Side-chain swaps in a minibinder against a putative pre-16S rRNA nuclease

The target is a putative pre-16S rRNA nuclease from Actinomycetes, and the sequence used here may represent one domain of the protein.

Target sequence: MNKGRKLGLDFGSTRIGVAICDPDGILATPFSTLPSGPGLLDEISSICKSEEIVAIVVGLPRSLSGEISHAANLVNDFKAQLTAHLPDLPILTFDERFTTTLANQALRASGRSAKEGRAVIDQIAAVNILQSYLDANG

The starting design is a 68-residue minibinder with two helices joined by a loop: SDERIRIVERGVERFKRMLRDFVVDVARDEDSDEAERAAAVEIERANVEQVEREAAKFLAAVEEEERQ

Folding the sequences together gives this model.
């Protein structure tokens, strides 16, 4: 499925970064940041309907040891919830590349507390996830 | 095809604006240090370069489609 708009999600326990692509499935850009609380699945469903989304791509954090990490387990649980909520929509995972993230890691590690800065970093991470998927599958 | 081009152009402009605002916000934060400011600038540079490259691929794909 190469054509059609897709969502990219950077899942976190507090916030979800959201990216979207063009109808040709070529360019990922930021869409929004969503809180991970109650109503998240309904909000994602609403976005998928209004933007005519054909697939969701969720980033899957890589473990250096090759074992399933706690973060990867949380993503797999989230994917299962999305699949149950949106049974007709493909929900895919894409292994995150760690090399795009040195600047993001530095900002996250610094303890920067500004709410807008964290939302921007989450959306950039979602763009990187979706763009990497589009590049690999385009 | 005009609608697809508009969607991509608006997305690119929104992304570049978000990146620029982010760099400015970090620079104005009295708690930020030089490493944080440098990281924000590098995030902007890398992501602008990437989005411009992908926008060029999009335009090439539209041109190829129109040649048929």
């Amino acid at each position: 499925m190469n054509k059609g708009r897709k969502l990219g999600l950077d899942f976190g326990s507090t916030r979800i970064g959201v990216a979207i692509c063009d109808p040709d499935g070529i360019l990922a850009t930021p869409f929004s940041t969503l809180p991970s609380g109650p109503g998240l699945l309904d909000e994602i469903s609403s976005i998928c309907k209004s933007e005519e989304i054909v697939a969701i791509v969720v980033g899957l954090p890589r473990s250096l040891s090759g074992e399933i990490s706690h973060a990867a387990n949380l993503v797999n649980d989230f994917k299962a919830q999305l699949t149950a909520h949106l049974p007709d929509l493909p929900i895919l995972t894409f292994d995150e590349r760690f090399t795009t993230t040195l600047a993001n890691q530095a900002l996250r590690a610094s303890g920067r507390s500004a709410k807008e800065g964290r939302a921007v970093i989450d959306q950039i991470a979602a763009v990187n996830i979706l763009q990497s998927y589009l590049d690999a599958n385009g | 095809s005009d609608e697809r081009i508009r969607i991509v152009e608006r997305g690119v402009e929104r992304f570049k604006r978000m990146l620029r605002d982010f760099v400015v916000d970090v620079a104005r934060d009295e708690d930020s240090d030089e490493a944080e400011r440098a990281a924000a600038v590098e995030i902007e540079r890398a992501n602008v370069e990437q989005v411009e490259r992908e926008a060029a691929k999009f335009l090439a794909a539209v041109e190829e489609e129109e040649r048929q």

The site on the target spans two regions. One is a stretch of loop and strand that includes D24, I26, L27 and P30. The other is largely helical and includes L107, V120, I124 and Q131, with the charged residues R112 and D135 nearby. All structures and outcomes described here are computed predictions, and none has been tested by experiment.

Each design makes one or two swaps in the binder and is compared with the running best, which at first is the starting design.

Design 1. D29Q+E36R replaces two acidic residues. In the binder's loop, D29 forms a salt bridge with target R112, while E36 in helix 2 lies against target L107 and hydrogen bonds to S110. The pair is computed to be unfavorable and is dropped. The binder can no longer be placed on the target with confidence, so its new contacts are unknown. Removing two negative charges and adding a positive one near target R112 may be responsible, but the effects of the two swaps cannot be separated.

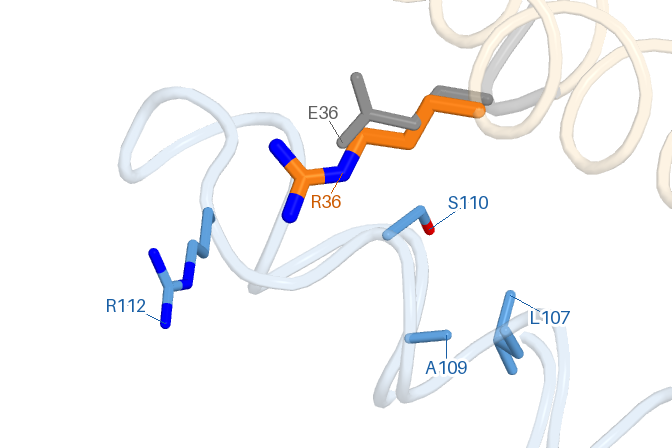
The E36R swap beside target L107, S110 and R112, with the old side chain in gray, the new one in orange and target residues in blue. Each close-up shows one of several predicted models, with close polar atoms joined by dashes; the text counts only contacts that most of the models share.

Design 2. E30P changes a loop residue that has no lasting contact with the target. The calculation favors the swap, and this design becomes the running best. The proline makes no steady contact either, and binder M18 loses its contact with target Q123, so the interface does not explain the gain. Proline restricts the backbone and may help set the turn between the helices.

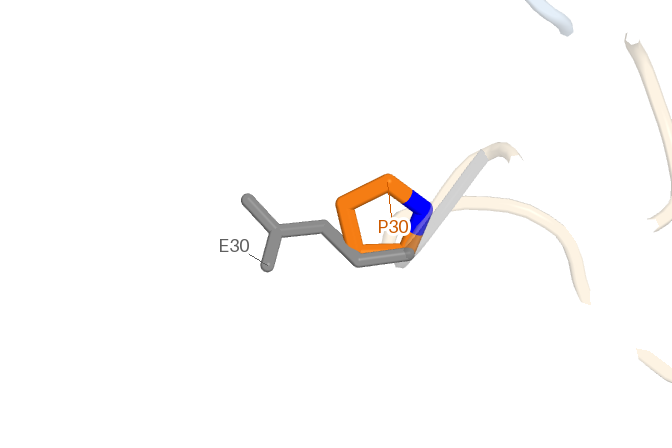
The E30P swap, with no target residue close enough to be drawn.

Design 3. I7R puts a charged side chain in helix 1, where the isoleucine only grazes target R5. Predicted binding is essentially unchanged, and the swap is not kept. The arginine finds no regular partner. Elsewhere, binder D31 gains a salt bridge with target K115, while binder R4 and V8 lose their packing against target D24 and D22, respectively. These changes may offset one another.

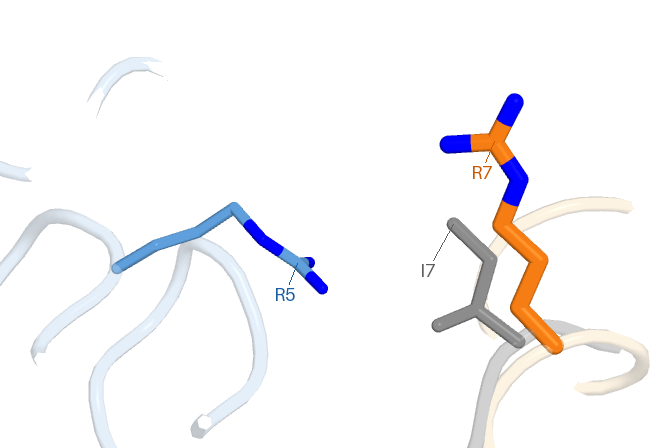
The I7R swap near target R5.

Design 4. R4D reverses the charge of a helix 1 residue that rests against target D24 and forms a salt bridge with it. This design is predicted to bind far more weakly, so R4 stays. The aspartate puts a negative charge next to that of target D24. In addition, binder V51 and E54 lose contact with target L27, and binder E36 loses its hydrogen bond to target S110. Repulsion between the two acids probably disturbs the seating of the whole binder.

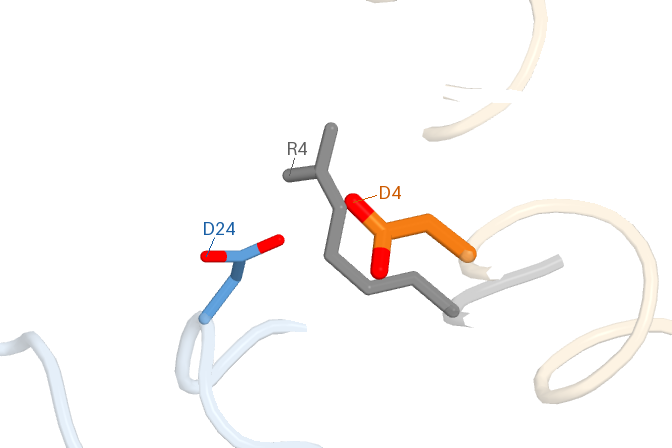
The R4D swap beside target D24.

Design 5. V51Y places a large aromatic ring in helix 2, where valine sits against target L27. The swap is disfavored by the calculation and is discarded. Tyrosine keeps that contact and adds a hydrogen bond to the backbone of target A28. Binder F15 and M18 now reach target I124, and binder D29 pairs with target K115, but binder V8 leaves target D22, and binder E36 and A39 leave target L107. The ring may be too bulky, shifting the binder at a cost that the new contacts do not repay.

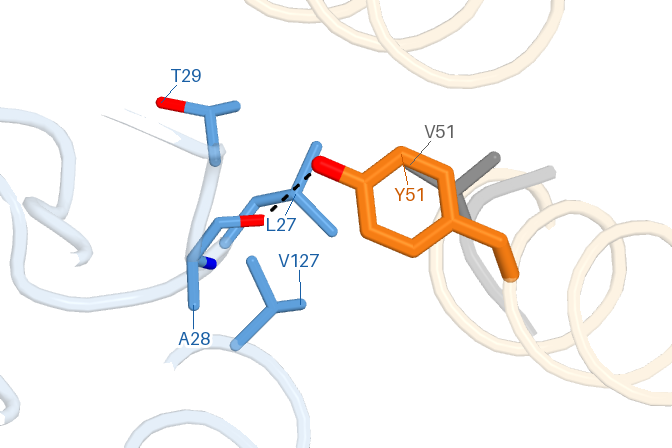
The V51Y swap with target L27, A28, T29 and V127.

Design 6. D33S removes a charge from a loop position with no steady target partner. The calculation treats the swap as neutral, and the running best stands. Serine also stays clear of the target, which suggests that this charge matters little to the interface.

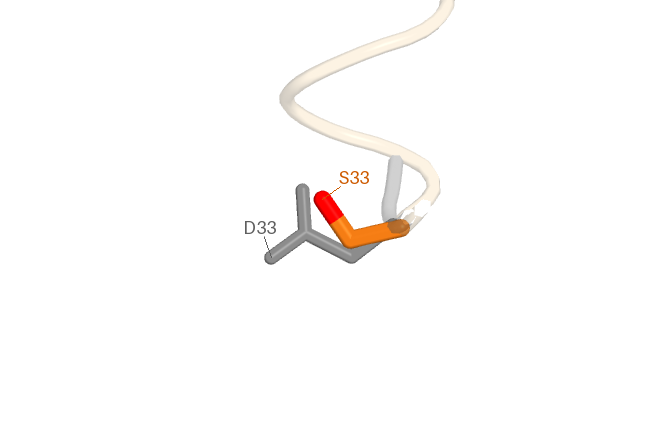
The D33S swap, with no target residue within drawing range.

Design 7. E54V replaces a helix 2 glutamate that touches target L27 and Q131, hydrogen bonds to Q131 and lies close to the acidic D135. The design is predicted to bind far more tightly and becomes the running best, carrying E30P with it. Valine retains the packing against target L27 and Q131 and adds I26. A nonpolar side chain probably suits this hydrophobic patch better and also relieves repulsion from target D135. Together these effects appear to outweigh the lost hydrogen bond.

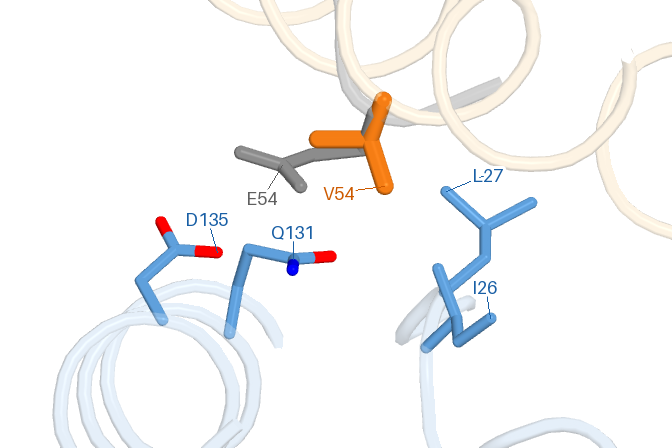
The E54V swap among target I26, L27, Q131 and D135.

Design 8. M18F+Q50R alters both helices. M18 in helix 1 contacts target P30, V120 and Q123, and Q50 in helix 2 lies against target Q131. The combination is computed to be favorable, and both swaps join the running best. F18 keeps the methionine's partners and adds target I124. R50 still touches target Q131 and gains a hydrogen bond to S132 and a salt bridge with D135. Elsewhere, binder V8 reaches target I26, binder I7 leaves target P23, and binder R4 loses its salt bridge with target D24. Fuller hydrophobic packing and the new charge pair are both plausible causes, but neither swap is tested alone.

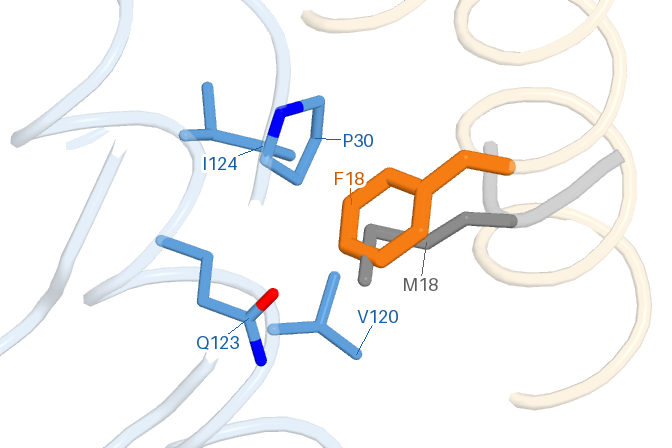
The M18F swap against target P30, V120, Q123 and I124.

Design 9. A39N introduces a polar side chain in helix 2, where alanine rests on target L107. The prediction hardly moves, and alanine is retained. Asparagine trades that packing for a hydrogen bond to the backbone of target A106. Binder E36 also loses its hold on target L107 and S110, and binder I43 leaves target N104. The new bond may simply balance these losses.

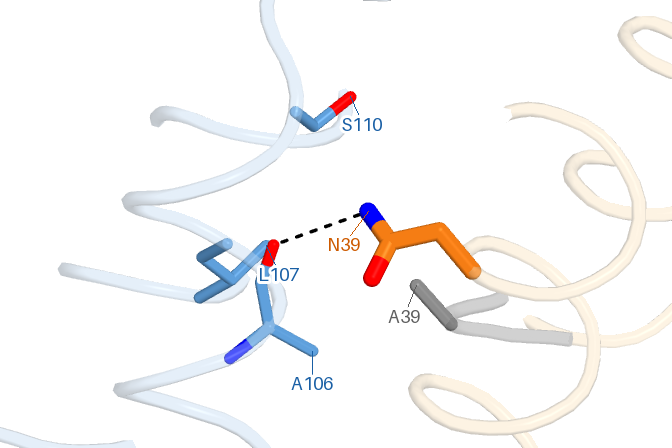
The A39N swap near target A106, L107 and S110.

Design 10. A61R lengthens a helix 2 residue that makes no consistent contact with the target. It is neither favored nor disfavored and is not carried forward. The arginine only brushes target I26, probably too lightly to matter.

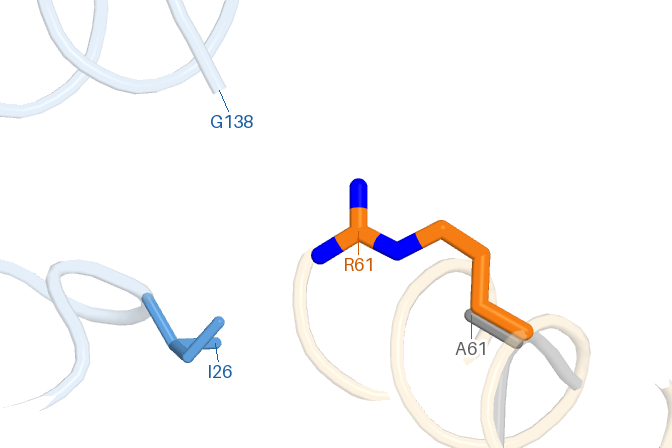
The A61R swap with target I26 and G138.

Design 11. A35Q+A39N replaces two alanines in helix 2. A35 has no steady partner, whereas A39 touches target L107. Predicted binding stays about the same, and neither swap is kept. Q35 remains off the target, and N39 this time only skims target A106 and L107. The backbone hydrogen bond of design 9 does not recur, which suggests that it is a marginal interaction.

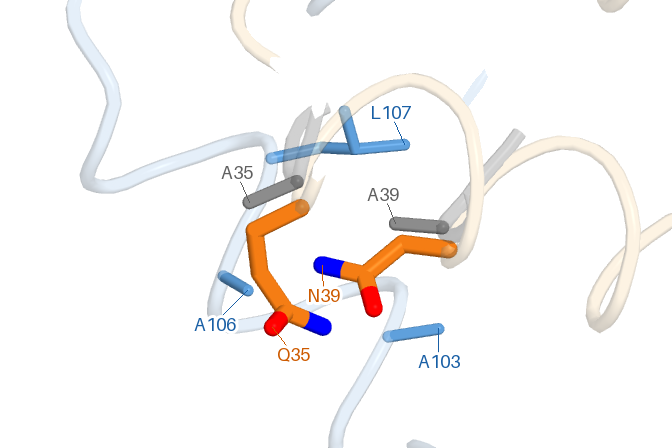
The A35Q+A39N swaps with target A103, A106 and L107.

Design 12. D29E+E36D lengthens one acidic side chain and shortens another. In the running best, D29 has no stable target contact, while E36 lies against target L107 and R112 and hydrogen bonds to S110. The pair is computed to be neutral and is set aside. E29 touches target A114, and D36 stays on target L107 but exchanges the hydrogen bond for a salt bridge with R112. Comparison with design 1 suggests that charge matters more than side-chain length in this region.

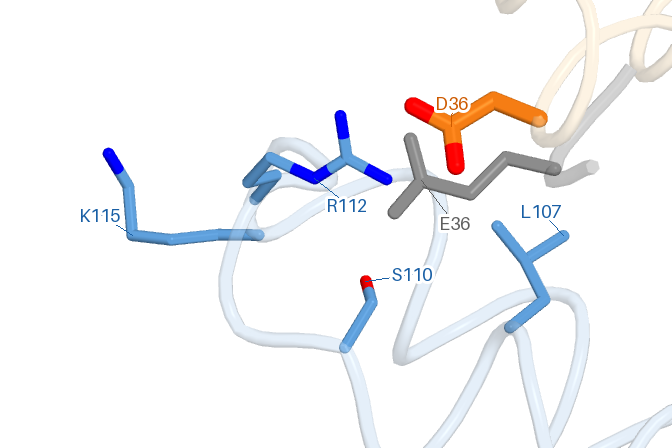
The E36D swap among target L107, S110, R112 and K115.

Design 13. A46G removes the methyl group from a helix 2 residue with no lasting target contact. The calculation finds no clear difference, so A46 remains. Glycine makes no contact either, and binder E36 loses its hydrogen bond to target S110. Glycine generally destabilizes helices, but any such cost is not evident here.

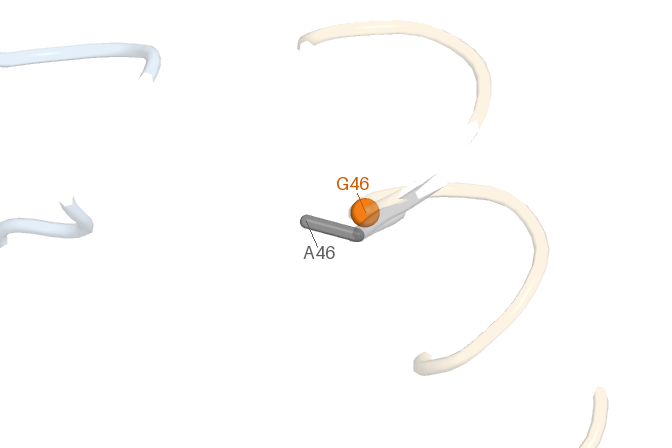
The A46G swap, with no target residue near enough to be shown.

Design 14. N47F puts an aromatic ring in helix 2, where asparagine makes only glancing contact with target I124. The design is predicted to bind about as tightly as the running best and does not replace it. Phenylalanine settles against target A103, L107, I124 and N128, but binder F22, E36 and A39 all lose their packing with target L107. The ring seems to take over surface that the binder already covers, leaving no net gain.

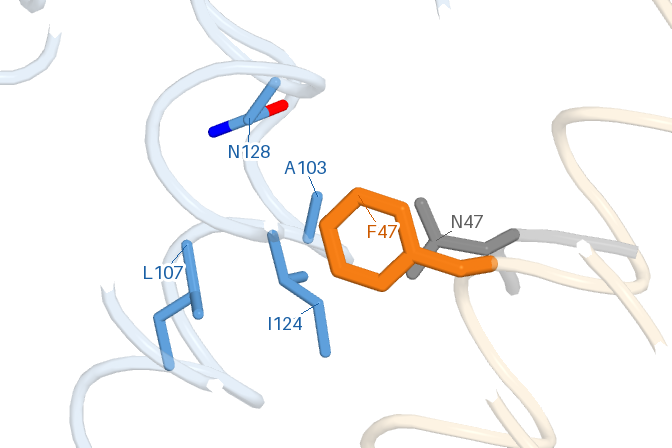
The N47F swap among target A103, L107, I124 and N128.

Design 15. I7L changes the branching of a helix 1 side chain that now lightly touches target D22. The computed result is level with the running best, which keeps its isoleucine. Leucine has an equally faint contact with target P23, as might be expected at the rim of an interface.

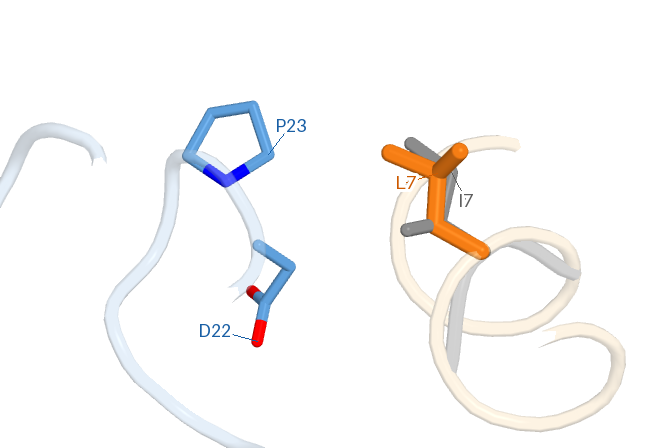
The I7L swap near target D22 and P23.

Design 16. I7Q+D29E changes I7, which grazes target D22, and loop residue D29, which has no regular partner. The calculation shows no preference, and the pair is not adopted. Q7 lies against target D22 and P23, while E29 forms a salt bridge with target R112. These contacts may be too peripheral to add much.

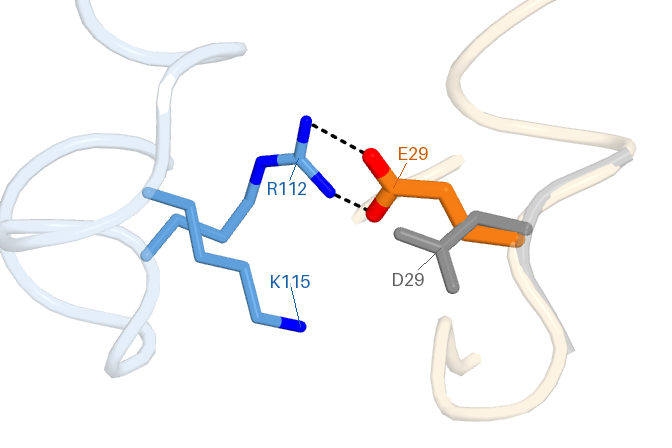
The D29E swap of the paired design, with target R112 and K115.

Design 17. D29E is made alone, again replacing an aspartate with no steady target contact. Predicted binding is much as before, and the running best is unchanged. The longer side chain again forms a salt bridge with target R112. A charge pair on an exposed loop competes with water and restricts flexible side chains, which may explain why this one brings no gain.

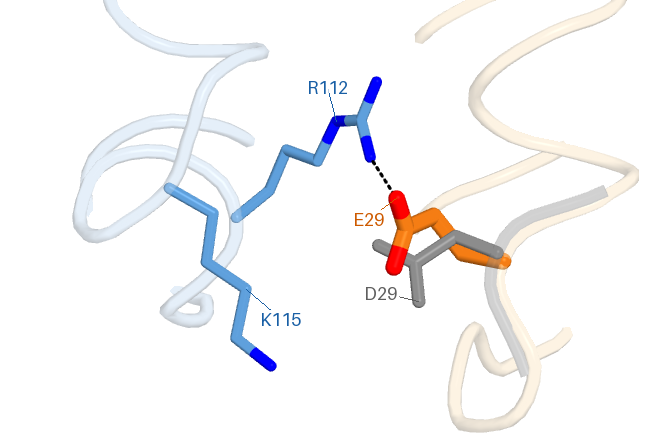
The single D29E swap with target R112 and K115.

Design 18. A39R puts a long, basic side chain in place of the alanine that contacts target L107. The swap is computed to make little difference and is not kept. Arginine lies against target A109 and hydrogen bonds to its backbone. Meanwhile, binder F22 and E36 lose their packing with target L107, and E36 loses its hydrogen bond to target S110. Like asparagine at this position, arginine appears to rearrange contacts without improving on them.

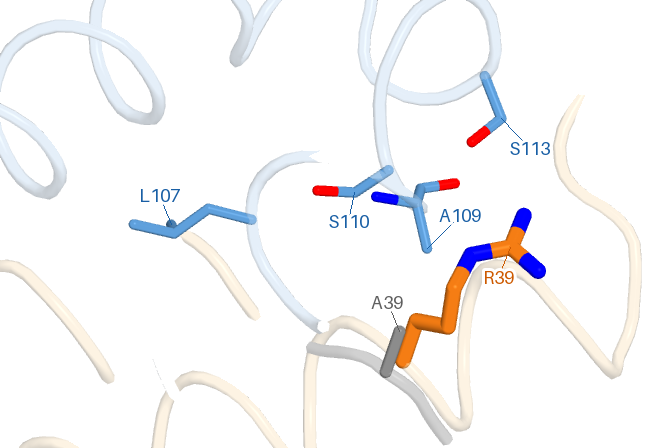
The A39R swap near target L107, A109, S110 and S113.

The best design overall is design 8, which carries M18F+E30P+Q50R+E54V. It is predicted to bind far more tightly than the starting design, and its interface is modelled with confidence.

Final sequence: SDERIRIVERGVERFKRFLRDFVVDVARDPDSDEAERAAAVEIERANVERVERVAAKFLAAVEEEERQ

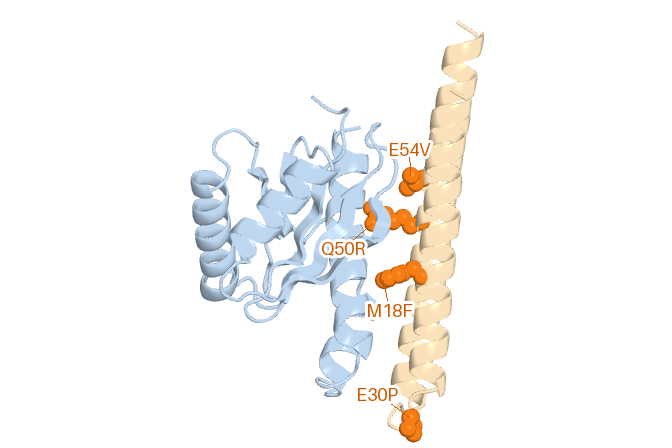
The final complex, with the target in pale blue, the binder in pale orange and the side chains that differ from the start as orange spheres.

The predictions favor a binder that covers both regions of the site with hydrophobic side chains. In helix 1, F15, F18, L19 and F22 supply large nonpolar groups to target P30 and the helical surface from V120 to V127. In helix 2, A39 and I43 cover target L107 and its surroundings. Binder V8, V51, V54 and F58 meet target I26 and L27. Compact nonpolar residues suit binder positions 51 and 54, where valine is favored over tyrosine at the first and strongly favored over glutamate at the second.

Around this core, the predictions favor complementary charges: arginine at binder position 4 near target D24, probably an acid at position 36 near target R112, and arginine at position 50 facing target D135, although the benefit of R50 is seen only together with F18. Proline is favored at binder loop position 30 even without a target contact. The swaps tried at binder positions 7, 33, 35, 39, 46, 47 and 61 make little difference, as does lengthening the acid at 29. The changes to avoid are an acid facing target D24 or D135, a bulky ring at binder position 51, and the combination of a neutral residue at 29 with a basic one at 36.